Design review of a nanobody against Archaeoglobus fulgidus EngB

The starting design was a 118-residue nanobody (VHH) that sat against several helices and adjoining loops of its target, the probable GTP-binding protein EngB from Archaeoglobus fulgidus. All structures and binding effects described here were inferred by computation rather than observed.

Target sequence: MKVKEVIFAGRSNVGKSTLFSALFKFEVRKGKKPGTTIRPNSFQVGSVIFTDLPGFGYVSGYSRNFSERVKDFVVEYIETNARRIVASVEVIDASSFLEIAERWEKRGYIPVEIEMFEFLNDVTPRVFLAANKMDKVDDITNLNKIAEMLGMQPPWEKWRHVIYPVCAKKGEVSALKRDLKQYLLSLNLRDAAKAFR

Starting nanobody sequence: EVQLVESGGGLVQPGGSLTLSCAASGFIFGISKMAWYRQAPGKKRELVAAIYMFGFTEYMDSVKGRFTISRDNAKNSVYLQMNSLRAEDTAVYYCARISRMTGKVSSWGQGTLVTVSS

Computed backbone of the complex, before any changes:
Amino acid sequence: MKVKEVIFAGRSNVGKSTLFSALFKFEVRKGKKPGTTIRPNSFQVGSVIFTDLPGFGYVSGYSRNFSERVKDFVVEYIETNARRIVASVEVIDASSFLEIAERWEKRGYIPVEIEMFEFLNDVTPRVFLAANKMDKVDDITNLNKIAEMLGMQPPWEKWRHVIYPVCAKKGEVSALKRDLKQYLLSLNLRDAAKAFR
Amino acid sequence: EVQLVESGGGLVQPGGSLTLSCAASGFIFGISKMAWYRQAPGKKRELVAAIYMFGFTEYMDSVKGRFTISRDNAKNSVYLQMNSLRAEDTAVYYCARISRMTGKVSSWGQGTLVTVSS
Repeated sequence: MKVKEVIFAGRSNVGKSTLFSALFKFEVRKGKKPGTTIRPNSFQVGSVIFTDLPGFGYVSGYSRNFSERVKDFVVEYIETNARRIVASVEVIDASSFLEIAERWEKRGYIPVEIEMFEFLNDVTPRVFLAANKMDKVDDITNLNKIAEMLGMQPPWEKWRHVIYPVCAKKGEVSALKRDLKQYLLSLNLRDAAKAFR
Repeated sequence: EVQLVESGGGLVQPGGSLTLSCAASGFIFGISKMAWYRQAPGKKRELVAAIYMFGFTEYMDSVKGRFTISRDNAKNSVYLQMNSLRAEDTAVYYCARISRMTGKVSSWGQGTLVTVSS
């Protein structure tokens, strides 16, 4: 049976590894500060690999060249493994994304979260967007602005098959967990369901 | 399935105008970088104009001031207004989606022929 893969992608410090731990029984390695070494964290359960890719974008204490090397690695990994990747989960920080995106838009730049979302939708067959840190979001209608920035016309609720409000640190991930598990079951990847908490 | 369907090509006299349209489906159009390319017989395919999600545009030097790329996100459409057409603009014009992450064209349309001749 061919191995399939689910990948997790996102900017550093969005809680991607915390979300991975909240979804799955397997522990994500904490000391994710390998200096100059860029590696994914992967666990295989039955015929499915679950991969926590390195976080891209600015990381305090690291050079700009390191950040670009991480992005290049993530892009190359996804392209190289595209045939086995059945789903991608992009993690964003819902509490800070709009401020960051507005700042970059004023400078004429496209935030990397938007570029990654476009890329994942282009090269992977199913994209889940985890809007993390919802405990720090005062107004859930901010998800309308987030959806619009990602090219999805409000109201965000029309996109509940794409946008998943979560709070990973509190384990509040039930809709994402349910739908990701159901998706894998629809692909006859039943052994992978055992990976979920 | 991604689809890019061009229309509006045809025969036009030098100095004339045409508007090309591209209807897009099968992807989230509003975040995509869209472009028009062209290919004349015996030549390589070349970028004519590109438009980003926030409306910034790029043009090849030979078409600046004559061609205008635009988009309508509500209709999932991108346009190329071509004015002051010249014989050297004769080509098959292709709608394209460009991946911002890789810089490569991720999807092509089938093309629409523009012929500029007396």

Residues are numbered sequentially along each chain, not by an antibody scheme. In the binder's CDR1, I28 lay against target F117, G151 and M152, and I31 against target I114, F117, E118 and L150. In CDR2, M53 met target I114 and M149, while F54 met target E105, I110 and M149. In CDR3, R97 formed a salt bridge with target D122, T102 rested on target F119, and M101 reached among target K71, V75, E115, M116 and F119. Each variant was made from, and compared with, the current lead, which at first was this design.

1. I31L with M101D, compared with the starting design, was predicted to reduce affinity for the target. The variant could not be placed on EngB with confidence, so its new contacts were unknown. Both original side chains had occupied largely nonpolar surroundings. Leucine moves the branch point of the binder's residue 31, and aspartate puts a short, charged group where methionine had lain near target E115 and F119. Either could have been costly, but their effects could not be separated.

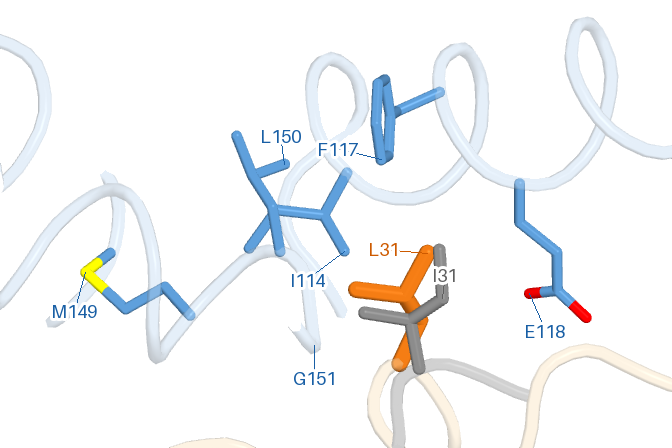
The binder's I31L mutation near target I114, F117, E118 and L150, with the old side chain in gray, the new one in orange and target residues in blue. Dashes in these pictures mark polar contacts in a single prediction; the description keeps to bonds found in a majority of the models.

2. Predicted binding strength for the S32E variant was lower than for the current lead. The binder's S32 had only grazed target E118, and no reliable pose emerged with glutamate in its place. A longer, negatively charged side chain beside the E118 carboxylate may have brought repulsion or crowding. The mutation was dropped.

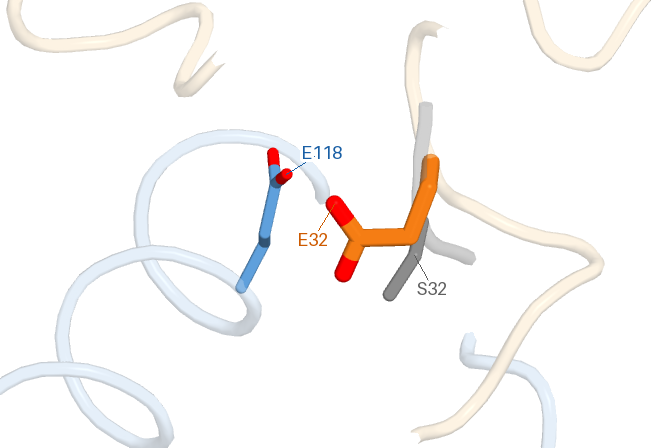
The binder's S32E mutation beside target E118.

3. Given T102S, binding was expected to be diminished. The binder's T102 had leaned on target F119, whereas the serine variant had no dependable placement. Serine keeps the hydroxyl but lacks threonine's methyl group, so it may have given up a small nonpolar contact or left CDR3 more flexible. The starting design remained the current lead.

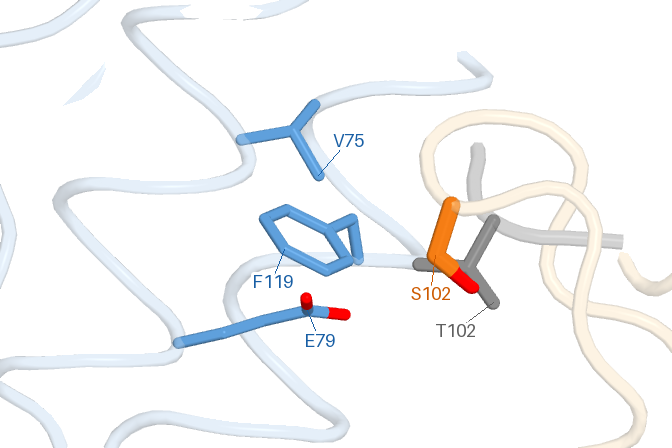
The binder's T102S mutation with target V75, E79 and F119.

4. Y52N with F54W greatly improved predicted binding. The binder's Y52 had made no lasting contact, but N52 hydrogen-bonded to the backbone of target G108 and touched I110. W54 kept the phenylalanine's contacts with target E105 and I110, exchanged M149 for G108, and hydrogen-bonded to the backbone of Y109. An amide and an indole both offer hydrogen-bonding groups, which plausibly suited the accessible backbone of this target loop, although neither mutation could be credited alone. Elsewhere, binder S32 gained a hydrogen bond to target E118, binder I28 traded target M152 for N121, and binder I31 and R97 lost their packing against target F117 and D122, respectively. This variant became the current lead.

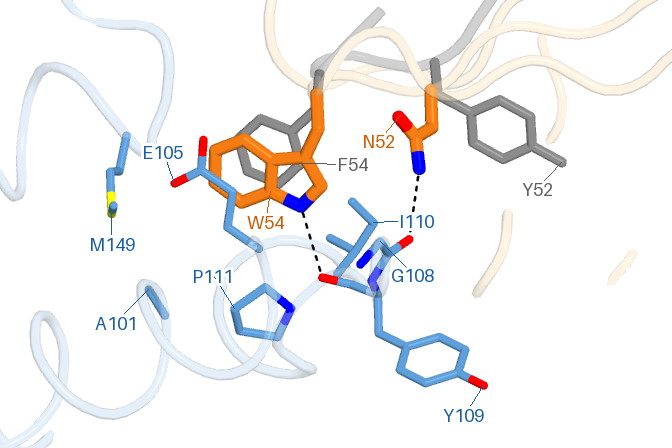
The binder's Y52N and F54W mutations with target E105, G108, Y109, I110 and M149.

5. I31F on the binder sent computed binding sharply down against the current lead. Isoleucine had fitted among target I114, E118 and L150, and the phenylalanine variant yielded no trustworthy pose. Both residues are hydrophobic, which suggested that shape mattered here and that a rigid ring was too large for the space. I31 was retained.

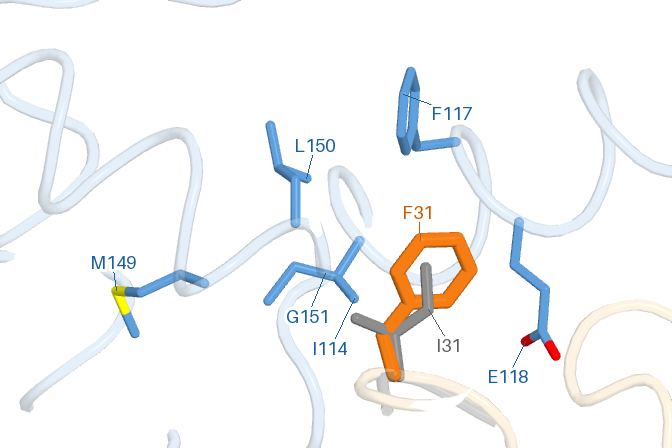
The binder's I31F mutation among target I114, F117, E118 and L150.

6. S99R, compared with the current lead, was predicted to enhance affinity for the target. The binder's S99 had scarcely reached target F119, whereas R99 lay against F119 and D122 and formed a salt bridge with the latter. The gain probably came from a longer side chain spanning the gap to this helix, though how much the charge added was unclear. Binder T102 lost its contact with target F119 in the process. S99R was carried forward.

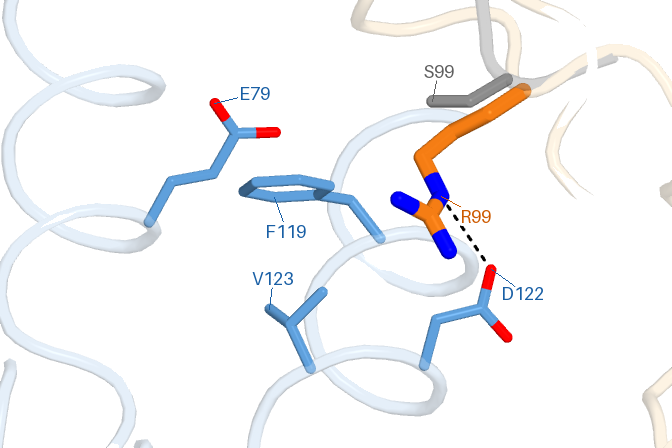
The binder's S99R mutation with target E79, F119, D122 and V123.

7. Modelled binding strength for the variant carrying S32T and M53L was far lower than for the current lead. The binder's S32 had hydrogen-bonded to target E118, which T32 only brushed, and M53 had covered target I110 and I114, of which L53 kept only I110. Binder N52 also lost its hold on target G108 and I110, and binder I28 left target N121. New contacts from binder I28, I31 and W54 to target M152, F117 and P111, respectively, did not compensate. Each mutation introduced a branch that may have shifted how the loops sat, but the loss could not be assigned to one of them. Neither was kept.

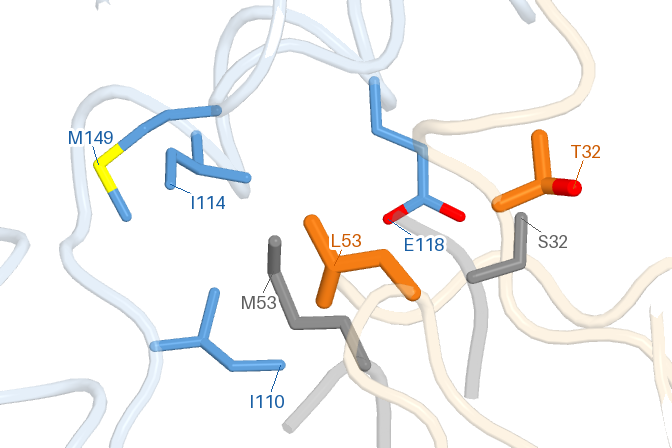
The binder's S32T and M53L mutations with target I110, I114, E118 and M149.

8. Given F56R on the binder, the expectation was for diminished binding. The phenylalanine had rested on target R107 and G108, while arginine touched only G108. Binder N52 lost both its backbone hydrogen bond to target G108 and its contact with I110, and binder W54 also came away from G108. The ring may have helped seat CDR2 on this loop, and arginine made no new contact here to offset the losses. The current lead was unchanged.

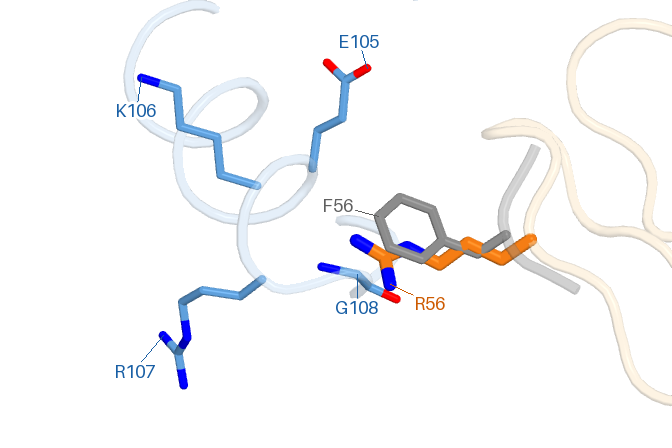
The binder's F56R mutation beside target E105, K106, R107 and G108.

9. R100L improved computed binding by a large margin. The binder's R100 had contacted target I110 and E115, forming a salt bridge with E115. L100 gave up the bridge but still touched both residues, added I114 and E118, and made a backbone hydrogen bond to E118. An uncharged side chain apparently settled better against this partly nonpolar surface, where the cost of stripping water from arginine may have outweighed its ion pair. Binder R99 also gained a salt bridge with target E79, while binder S32 lost its hydrogen bond to target E118. This variant became the current lead.

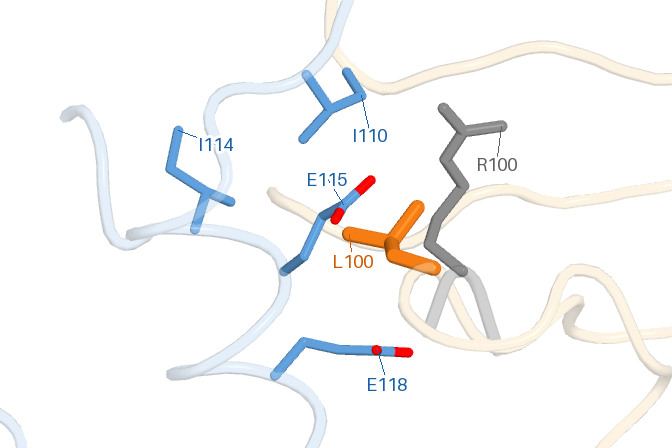
The binder's R100L mutation with target I110, I114, E115 and E118.

10. L100Y on the binder left predicted binding about flat against the current lead. Tyrosine kept leucine's contacts with target I110, E115 and E118, along with the backbone hydrogen bond, and lost only I114. The position therefore seemed to accept either an aliphatic or an aromatic residue, without depending on the I114 contact alone. L100 stayed.

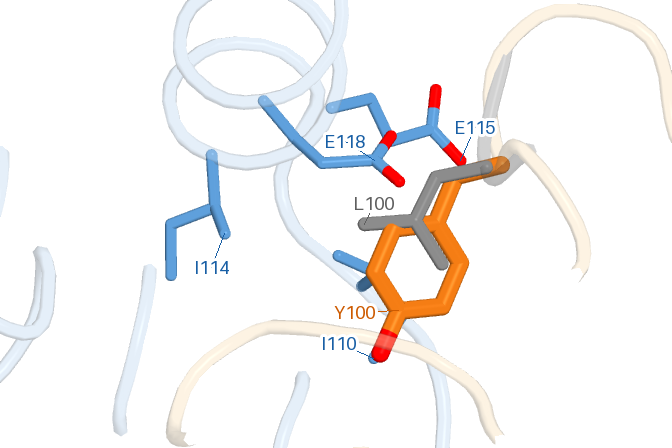
The binder's L100Y mutation with target I110, I114, E115 and E118.

11. I31K, compared with the current lead, was predicted to reduce affinity severely. Lysine left the site that isoleucine had filled among target I114, E118 and L150, lying instead against M149 and G151 and hydrogen-bonding to the backbone of E148. Binder I28 lost target F117 and N121, and binder L100 lost target I114. The charged side chain probably avoided burial, and its new hydrogen bond was a poor exchange for that packing. The mutation was set aside.

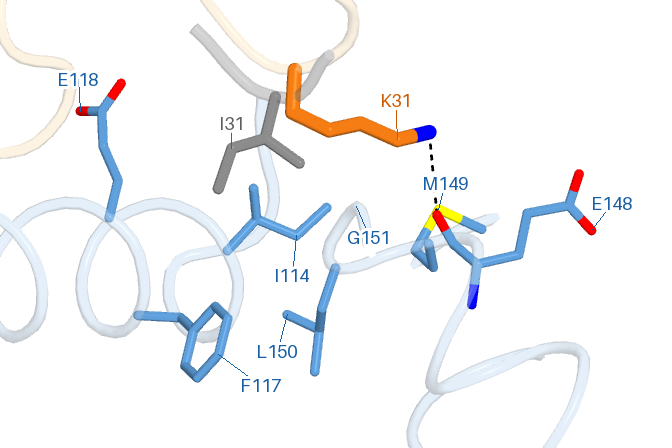
The binder's I31K mutation with target I114, E118, E148, M149, L150 and G151.

12. Computed binding strength for the M101Y variant was lower than for the current lead. The binder's M101 had touched target K71, V75, E115, M116 and F119, as well as the target's own F56. Tyrosine kept all but F56 and added a backbone hydrogen bond with K71. Binder S32 regained its bond to target E118, while binder L100 lost target I114. Flexible methionine may have followed this pocket more closely than a rigid ring with a polar tip could, and it was retained.

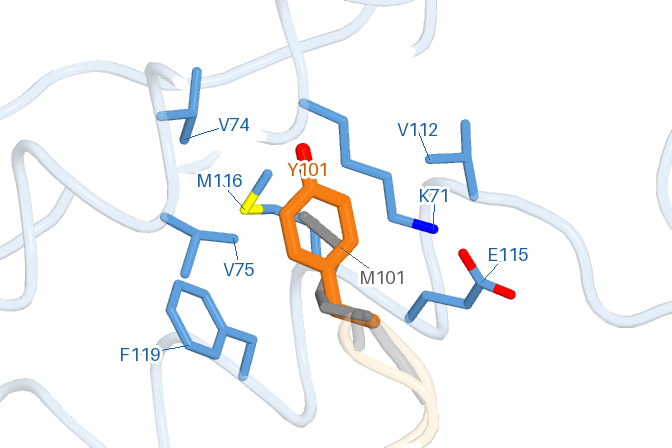
The binder's M101Y mutation among target K71, V75, E115, M116 and F119.

13. Given F56R again, now in a binder carrying L100, binding was expected to be essentially unaltered. As before, arginine kept target G108 but not R107, and binder N52 and W54 lost their interactions with G108. This time, however, R56 hydrogen-bonded to the backbone of target K106, and N52 stayed against target I110. Those differences may explain why a mutation that was costly in variant 8 was tolerated here. It was not adopted.

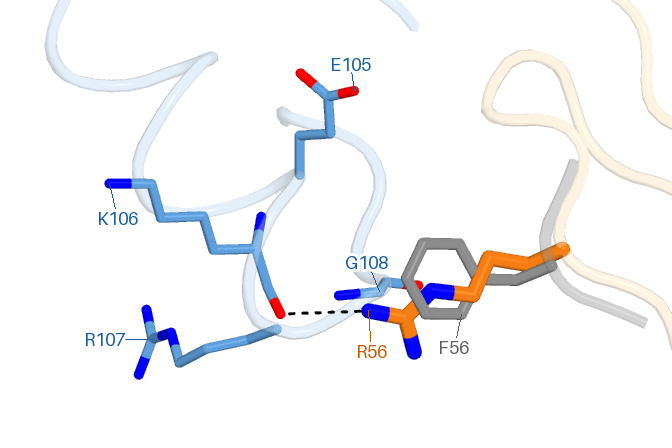
The binder's F56R mutation with target K106, R107 and G108.

14. R99M had little effect on predicted binding. The binder's R99 had formed salt bridges with target E79 and D122 and rested on F119. Methionine made neither bridge, but lay along target E118, F119 and D122. Binder S32 recovered its hydrogen bond to target E118, and binder L100 lost target I114. Taken with variant 6, this suggested that reach mattered at position 99 and that packing could stand in for charge pairing. R99 remained in the current lead.

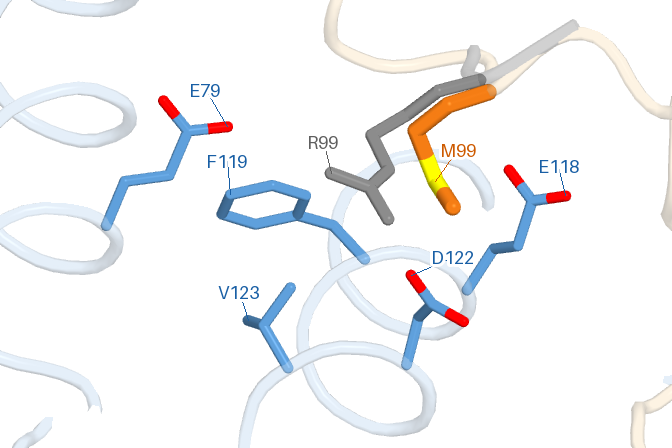
The binder's R99M mutation with target E79, E118, F119 and D122.

15. G55N on the binder left modelled binding roughly level with the current lead. Neither glycine nor asparagine made a persistent contact with EngB. Asparagine can adopt some of the backbone conformations that glycine favors in turns, which may have let CDR2 keep its shape. The mutation was not carried forward.

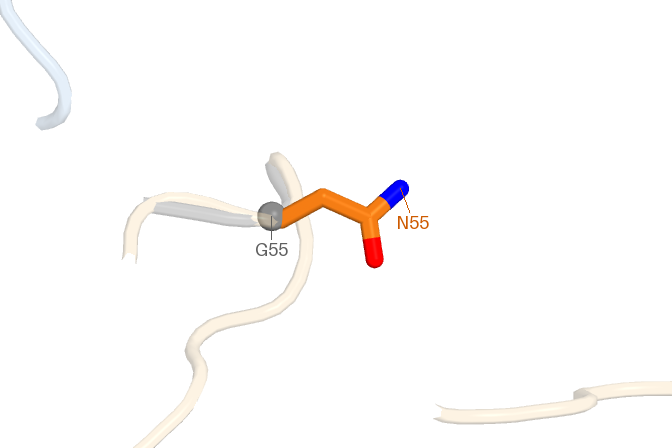
The binder's G55N mutation, with no target residue near enough to be drawn.

16. I31T, compared with the current lead, was predicted to reduce affinity for the target. Threonine kept isoleucine's contacts with target I114 and L150 but lost E118. Binder I28 also lost target N121, binder R99 its salt bridge with target E79, and binder L100 its contact with target I114. Threonine branches as isoleucine does but is smaller and more polar, so it probably filled the site only in part. That would fit a milder loss than with phenylalanine or lysine. I31 was kept.

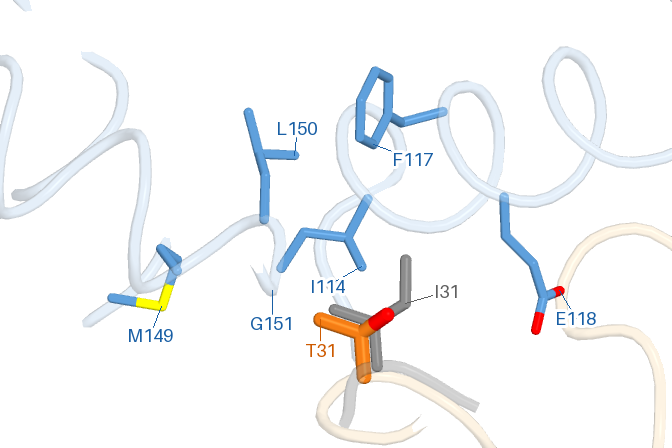
The binder's I31T mutation among target I114, F117, E118 and L150.

The best design overall was variant 9, which carried Y52N, F54W, S99R and R100L. Its predicted binding was far better than that of the starting design, and its interface was modelled with confidence.

Final nanobody sequence: EVQLVESGGGLVQPGGSLTLSCAASGFIFGISKMAWYRQAPGKKRELVAAINMWGFTEYMDSVKGRFTISRDNAKNSVYLQMNSLRAEDTAVYYCARIRLMTGKVSSWGQGTLVTVSS

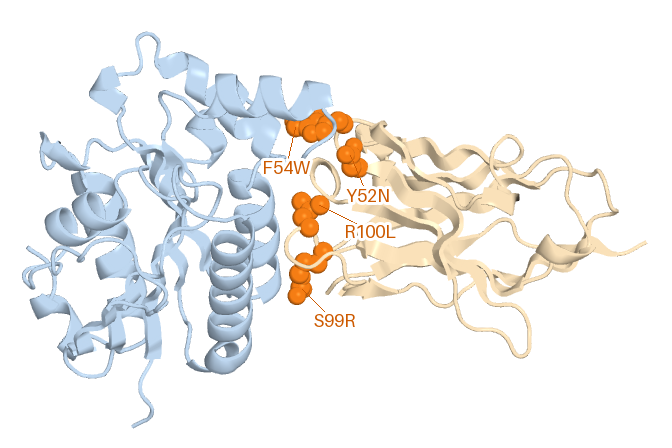
The whole final complex, with the target in pale blue, the binder in pale orange and the side chains that differ from the starting design as orange spheres.

Against EngB, the predictions favored close, largely nonpolar packing along the target helix from I114 to D122, together with hydrogen bonds to the loop backbone at target G108 and Y109. In the binder's CDR1, that meant isoleucine at 31 against target I114, E118 and L150, with I28 alongside. In CDR2, it meant N52 and W54 as a pair on the target loop, with M53 covering target I110 and I114 and binder F56 resting on target R107 and G108. In CDR3, it meant a long side chain at 99 (arginine or methionine), a sizeable uncharged one at 100 (leucine or tyrosine) and methionine at 101, with R97 paired to target D122.

The predictions disfavored phenylalanine, lysine or threonine at binder position 31, glutamate at 32, tyrosine at 101 and, in the starting design, serine at 102. The pairs I31L with M101D and S32T with M53L also fared poorly, and arginine at binder position 56 was neutral at best. Although this face of the target is rich in acidic residues, the predictions favored side chains that fit its shape, whether or not they formed a salt bridge.